Designing a minibinder against a bacterial cupin domain

The site on this bacterial cupin domain-containing protein is made almost entirely of loops, where prolines, glycines and isoleucines lie among acidic side chains. A helical binder has to cover the nonpolar patches while accommodating the charges and exposed backbone around them. The starting design, 72 residues long, approaches with its first and third helices.

Target sequence: MIAIHAHEQHDQDGHFMLVPDELEWEPVASMGEGAKIAHIEGDLSEEEPFTFRLKMEPGYKIKPHIHPEYERVTVISGTLHFAHGKEFDRDKTRKLPQGSLAIMPPGDPMFGYVEEETVIQLHGNGPWGIEYIDEADDPRIAGR

Starting binder: GPMTREERRDLREFQRIFRELYRMMMKVKTEEDLRRARELAKEFKPLSEKLGAGFVYDWVDRQLRRLAEELQ

In silico complex, binder last:
């Protein structure tokens, strides 16, 4: 179990609020360079509710991948180019500007990219993780 | 394109089984755990292929083989 409770804004009775300036951005191993995570609610390795944000630098490519649980994505700022599919193809993406929503079922392959700095918020019930279809795309796998 | 009722049912079952397999694989500690996961994976394979999602089964199969090696 990884205890990252010091980063959560969740108080003792389950009520909390935050403004964007309170977010703490840190590296996210499953996405590597060009992406950061800000934890809000929940332990991503556990079967419990989660909330977090991802920030992606201009040009970041979200390689084809699947998730173990439903993932609900809201575009907070920027624009997410996103598509269902197991092979990366810019021409198949749908443009999702600020305020857009996408819901990805377990095992549904998705990919995308951003052209400007983009922040998305993710909600669901854990565990949360990214499983790349092509292992060569996984930044967690050094030289494997 | 619009899915049929049967296709929607198959997809929901695929999603349900994949979620269960993922949870099982995260908790494998014994040969018995692995055997149970492999049994469910056998059910998952034909469903995945029917839906054009054979690559998801391939991923599951790779994880199961890795887990088996770790138990050795």
């Amino acid at each position: 179990m990884i205890a990252i409770h010091a980063h959560e804004q969740h108080d003792q009775d389950g009520h909390f609020m935050l403004v964007p300036d309170e977010l703490e951005w840190e590296p996210v191993a499953s996405m590597g360079e060009g992406a950061k995570i800000a934890h809000i609610e929940g332990d991503l390795s556990e079967e419990e509710p989660f909330t977090f944000r991802l920030k992606m630098e201009p040009g970041y490519k979200i390689k084809p991948h699947i998730h173990p649980e439903y993932e609900r994505v809201t575009v907070i700022s920027g624009t997410l180019h996103f598509a269902h599919g197991k092979e990366f193809d810019r021409d198949k993406t749908r443009k999702l500007p600020q305020g857009s929503l996408a819901i990805m079922p377990p095992g549904d392959p998705m990919f995308g990219y951003v052209e400007e700095e983009t922040v998305i918020q993710l909600h669901g019930n854990g565990p949360w993780g990214i499983e790349y279809i092509d292992e060569a795309d996984d930044p967690r796998i050094a030289g494997r | 394109g619009p899915m049929t009722r049967e296709e929607r049912r198959d997809l929901r079952e695929f999603q349900r089984i994949f979620r269960e397999l993922y949870r099982m694989m995260m908790k494998v500690k014994t040969e018995e755990d692995l055997r149970r996961a492999r049994e469910l994976a056998k059910e998952f394979k034909p469903l995945s292929e029917k839906l054009g999602a054979g690559f998801v089964y391939d991923w599951v199969d790779r994880q199961l083989r890795r887990l088996a090696e770790e138990l050795q």

Nothing here is measured at the bench: all structures and outcomes are computed predictions. Mutations are always in the binder, and each design is made from the current lead, the best one so far.

1. F55Y and W59I change helix 3, where F55 rests against target K86, P109 and I133, and W59 against target E131. The predicted call is that binding is up, by a large margin. Y55 keeps the old contacts and adds a hydrogen bond to the backbone of target G107, while I59 reaches target I66 and I133 as well as E131. A satisfied hydroxyl and a snugger nonpolar fit could both contribute, although helix 1 contacts also shift. This design becomes the current lead.

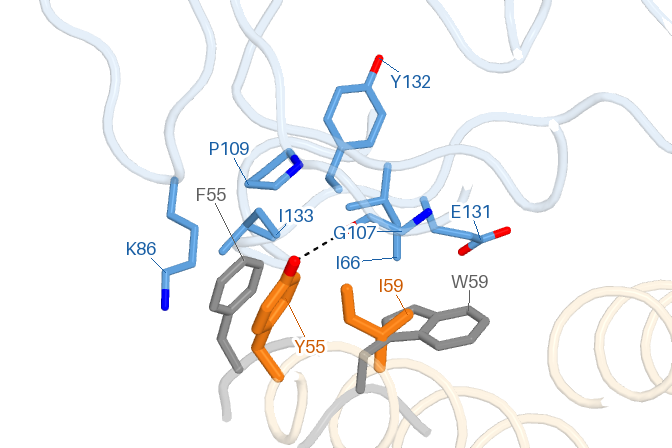
F55Y and W59I near target I66, G107, P109 and I133, with old side chains in gray, new ones in orange and target residues in blue. Here and below, any dashes link polar atoms that lie close in one sampled model; the text counts only contacts that most of the models share.

2. F18A and R66Q come next. Binder F18, on helix 1, lies against target I66, P68 and G107; binder R66, on helix 3, forms a salt bridge with target E135 and touches I141, near the like-charged R144. The modelled effect on binding is strongly detrimental. The binder gets no reliable placement, so new contacts cannot be read. Losing the ring, the charge or both may be responsible.

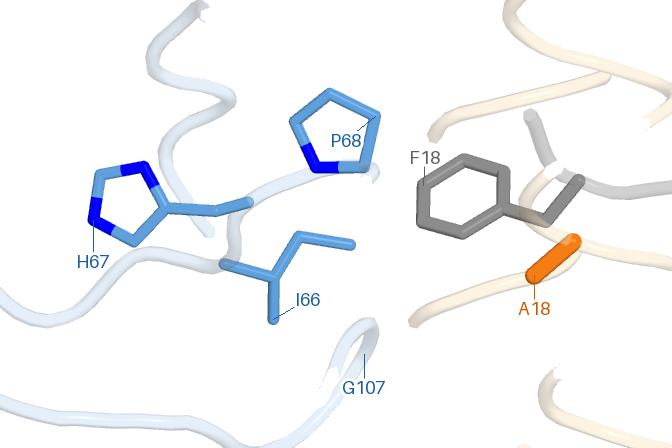
F18A beside target I66, H67, P68 and G107.

3. M26A shortens a helix 1 side chain that touches target S45. We'd expect binding on par with the current lead's. A26 makes no consistent contact, which suggests that the methionine contributes little. The lead is unchanged.

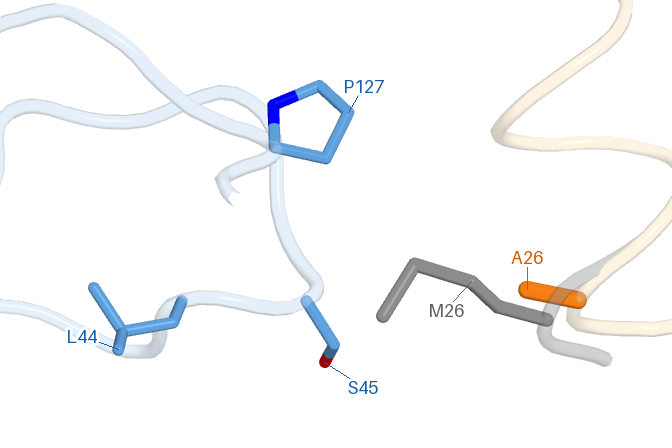
M26A beside target L44, S45 and P127.

4. F18M replaces the ring lying on target I66, P68 and G107, and R62T replaces a helix 3 arginine that touches target E135 and hydrogen-bonds to the backbone of Y132 and I133. Carrying both, the binder is predicted to interact far more weakly than the current lead. Its position on the target is uncertain. Methionine lacks a flat face and threonine lacks arginine's reach, so either could explain the loss.

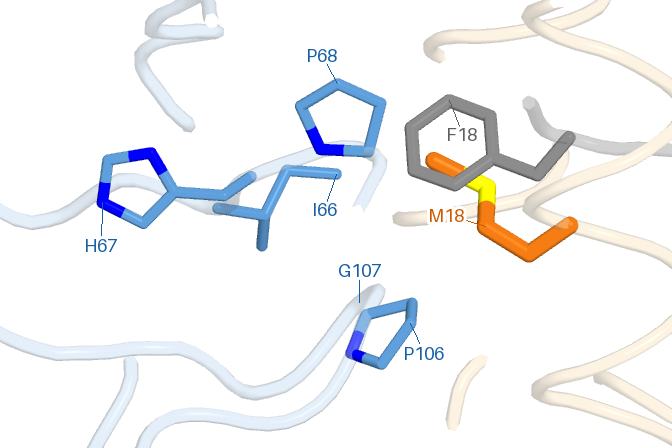
F18M beside target I66, P68, P106 and G107.

5. R23T removes a helix 1 salt bridge to target E47, and E31L changes a helix 2 residue with no lasting target contact. According to the prediction, this design binds better than the current lead. T23 only grazes target S45, E47 and P127, and L31 stays clear of the interface. Binder R19 gains contact with target E47, and binder F18 with target H67, but the contacts do not clearly explain the improvement. Both mutations are carried forward.

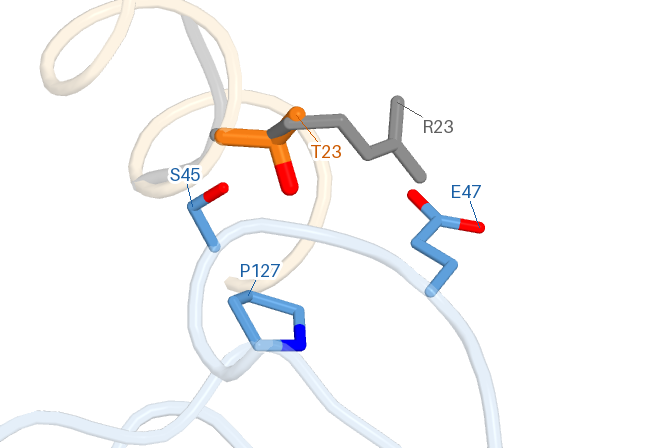
R23T beside target S45, E47 and P127.

6. I59R puts a charge where isoleucine meets target I66, E131 and I133. The computed association is heavily disfavored relative to the current lead, and no dependable arrangement emerges. Despite the nearby glutamate, a long, charged side chain probably fits poorly between the target's isoleucines.

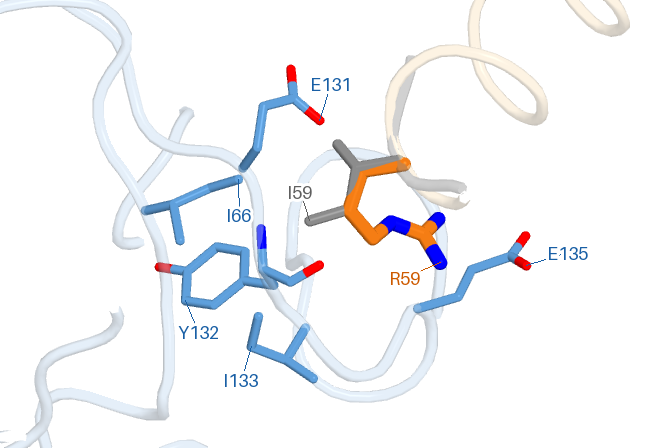
I59R beside target I66, E131 and I133.

7. R19L replaces a helix 1 arginine that forms salt bridges with target E47 and E69 and touches P127. The predicted call is that binding is roughly flat. L19 still meets target E69 and P127, and binder M26 now reaches P127, though binder Y22 loses its hydrogen bond to target E131. Salt bridges compete with water, so nonpolar contact may be a fair exchange here. The current lead keeps R19.

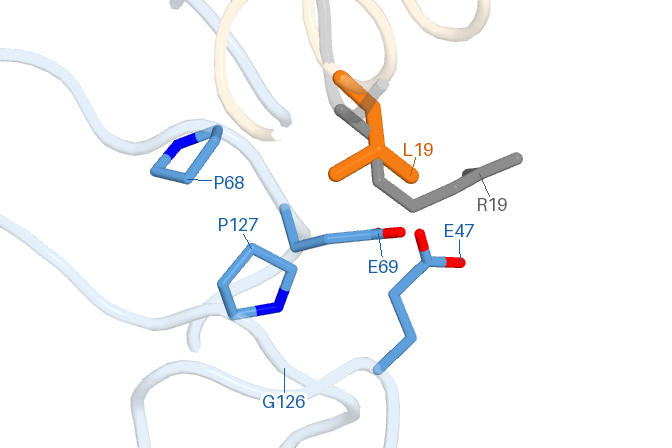
R19L beside target E47, E69 and P127.

8. M26S alters the residue touching target S45, while Y55E replaces the tyrosine that covers target K86, P109 and I133 and bonds to G107. The modelled effect on binding is highly unfavorable. S26 makes no regular contact; E55 pairs with K86 and still touches P109 and I133, but loses the backbone hydrogen bond. Since M26A is tolerated, Y55E is the likelier cause, with a salt bridge apparently a poor substitute for the tyrosine.

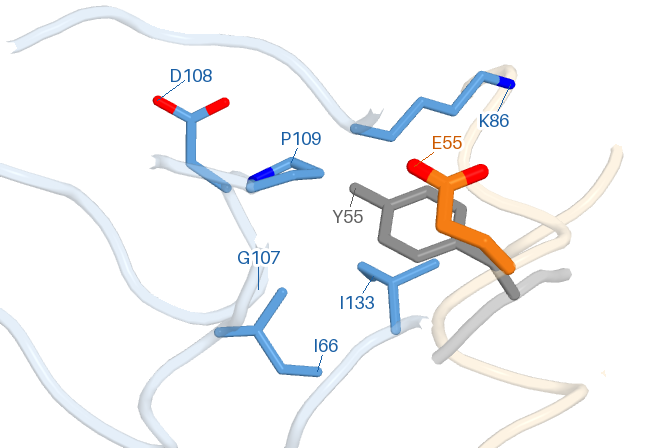
Y55E beside target K86, G107, P109 and I133.

9. Y22V and Y55L make two tyrosines aliphatic. Y22, on helix 1, spans target P68, P127, G129 and E131, hydrogen-bonding to the last; Y55 spans target K86, P109 and I133 and bonds to G107. We'd expect much weaker binding than the current lead's. V22 retains only P68 and P127, L55 only I133, and both hydrogen bonds vanish. Nonpolar character alone seems insufficient at one or both positions.

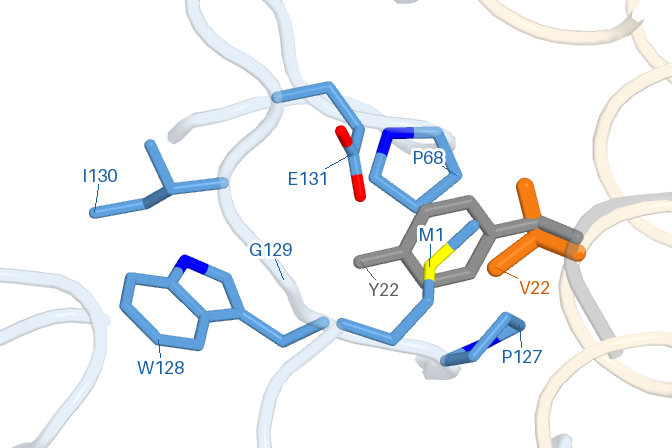
Y22V beside target P68, P127, G129 and E131.

10. R19G removes the side chain contacting target E47, E69 and P127, and Y55R replaces the ring beside target K86, G107, P109 and I133. With these mutations, the predicted interaction is far weaker than the current lead's. The binder cannot be positioned with confidence. Glycine may loosen helix 1, and R55 may be repelled by target K86.

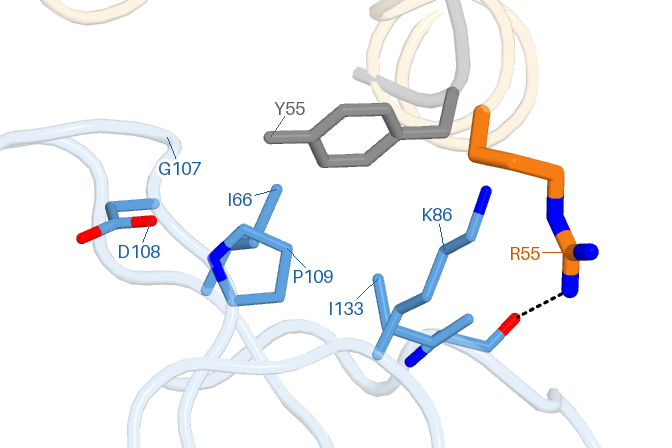
Y55R beside target K86, G107, P109 and I133.

11. V56T and R62K are conservative changes on helix 3. V56 contacts target I66 and G107, while R62 touches target E135 and bonds to the backbone of Y132 and I133. The prediction has this design binding much worse than the current lead. T56 keeps valine's contacts, but K62 loses the backbone bonds and merely brushes E135. Arginine's branched set of hydrogen-bond donors may matter beyond its charge, though a hydroxyl beside target I66 could also be costly.

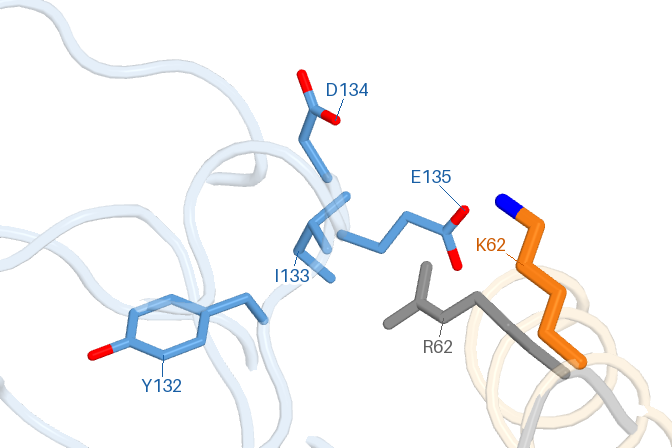
R62K beside target Y132, I133 and E135.

12. F14M changes a helix 1 ring that just reaches target P106, and R62E reverses the charge of the residue bonded to the target's Y132 and I133 backbone. The modelled association is strongly disfavored against the current lead. M14 has no persistent contact, while E62 gives up the backbone bonds and sits against the like-charged target E135. Those changes at 62 are a plausible cause, though F14M may share responsibility.

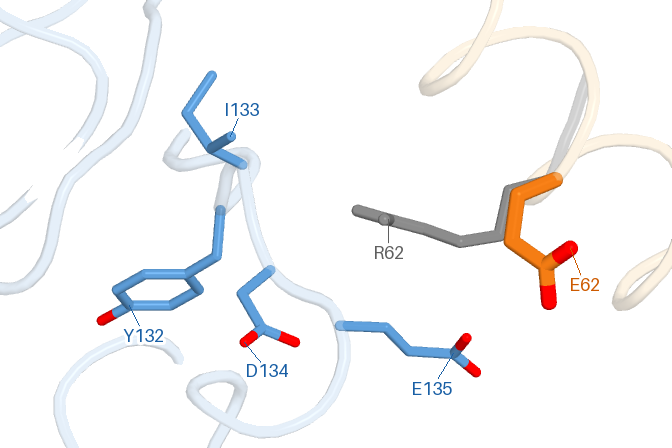
R62E beside target Y132, I133, D134 and E135.

13. F14W enlarges the ring that skims target P106. The predicted call is that binding is up. W14 settles against P106, and binder T23 gains a hydrogen bond to target E47. Proline rings stack well on aromatic faces, and the larger indole probably closes a gap that phenylalanine leaves. This design becomes the current lead.

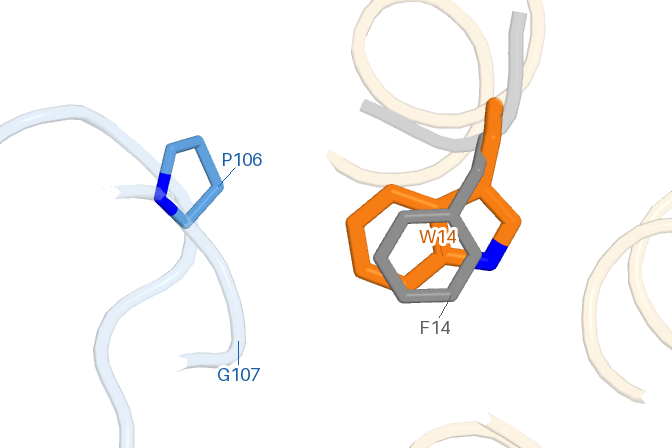
F14W beside target P106 and G107.

14. Y55N replaces the tyrosine contacting target K86, G107, P109 and I133, and Q63H changes a helix 3 residue at the fringe of target E131. The computed effect on binding is severely detrimental. H63 gains a hydrogen bond to E131, but N55 no longer holds any target contact. As with the other replacements for Y55, losing the ring and its hydroxyl is a likely cost.

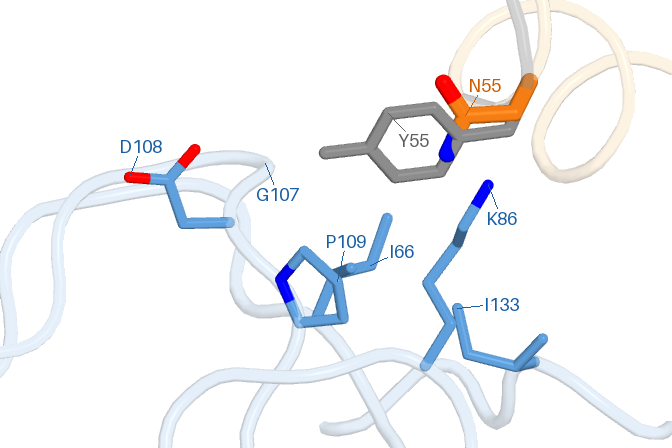
Y55N beside target K86, G107, P109 and I133.

15. Q15V and F18L change helix 1, where Q15 touches target P106 and F18 rests on target H67 and P68. We'd expect binding far below the current lead's. V15 keeps P106, L18 trades H67 for P106, and binder R19 loses its salt bridge to target E47. Leucine may fit less well than a flat ring, or valine may weaken the helix.

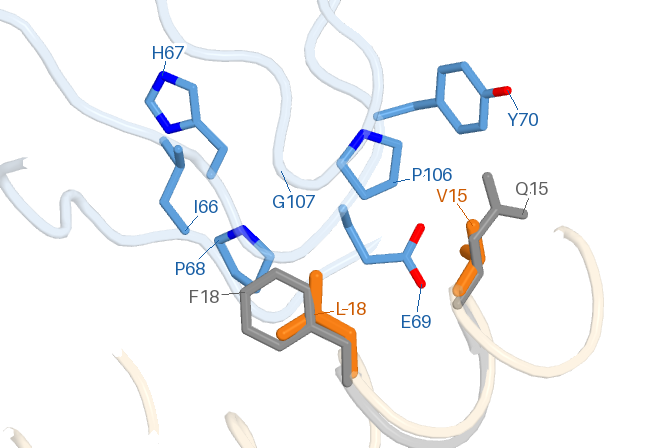
F18L and Q15V beside target H67, P68 and P106.

16. F18Y adds a hydroxyl to the ring lying against target H67 and P68. Its predicted interaction about matches the current lead's. Y18 keeps P68, loses H67 and makes no hydrogen bond, suggesting that the ring suffices and the hydroxyl adds little. The lead keeps F18.

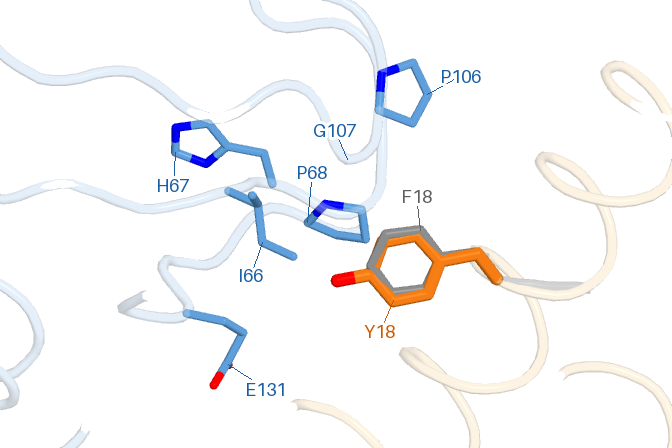
F18Y beside target H67, P68 and E131.

The best design overall is design 13, carrying F14W, R23T, E31L, F55Y and W59I. It has a confidently modelled interface and is predicted to bind far better than the start.

Final binder: GPMTREERRDLREWQRIFRELYTMMMKVKTLEDLRRARELAKEFKPLSEKLGAGYVYDIVDRQLRRLAEELQ

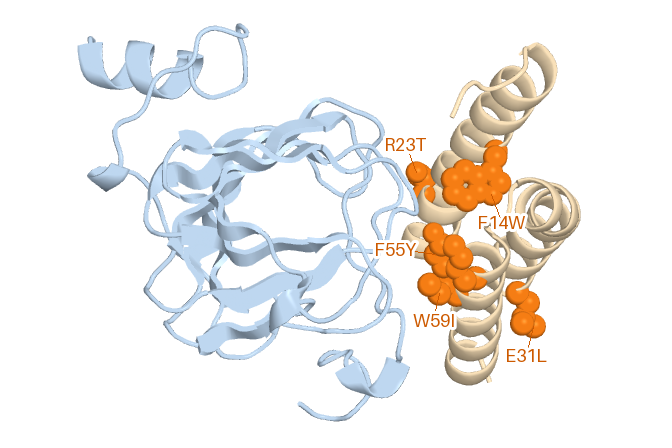
The final complex, with the target in pale blue, the binder in pale orange and side chains that differ from the start as orange spheres.

The predictions favor aromatic faces against this target's prolines: tryptophan at binder position 14 for P106, phenylalanine or tyrosine at 18 for P68, and tyrosines at 22 and 55 that also hydrogen-bond to target E131 and the G107 backbone, respectively. They favor isoleucine at 59, between target I66 and I133, and arginine at 62 for the backbone of target Y132 and I133. Binder V56 and R66 are worth keeping too, though the case for these, for Y22, Y55 and R62, and for a ring at 18 rests on paired mutations.

Binder positions 19 and 26 are more forgiving, accepting leucine and alanine respectively, and a salt bridge from 23 appears dispensable. The predictions argue against arginine at 59, replacing the interface rings with smaller or charged side chains, and any of the tested substitutes for R62, even lysine.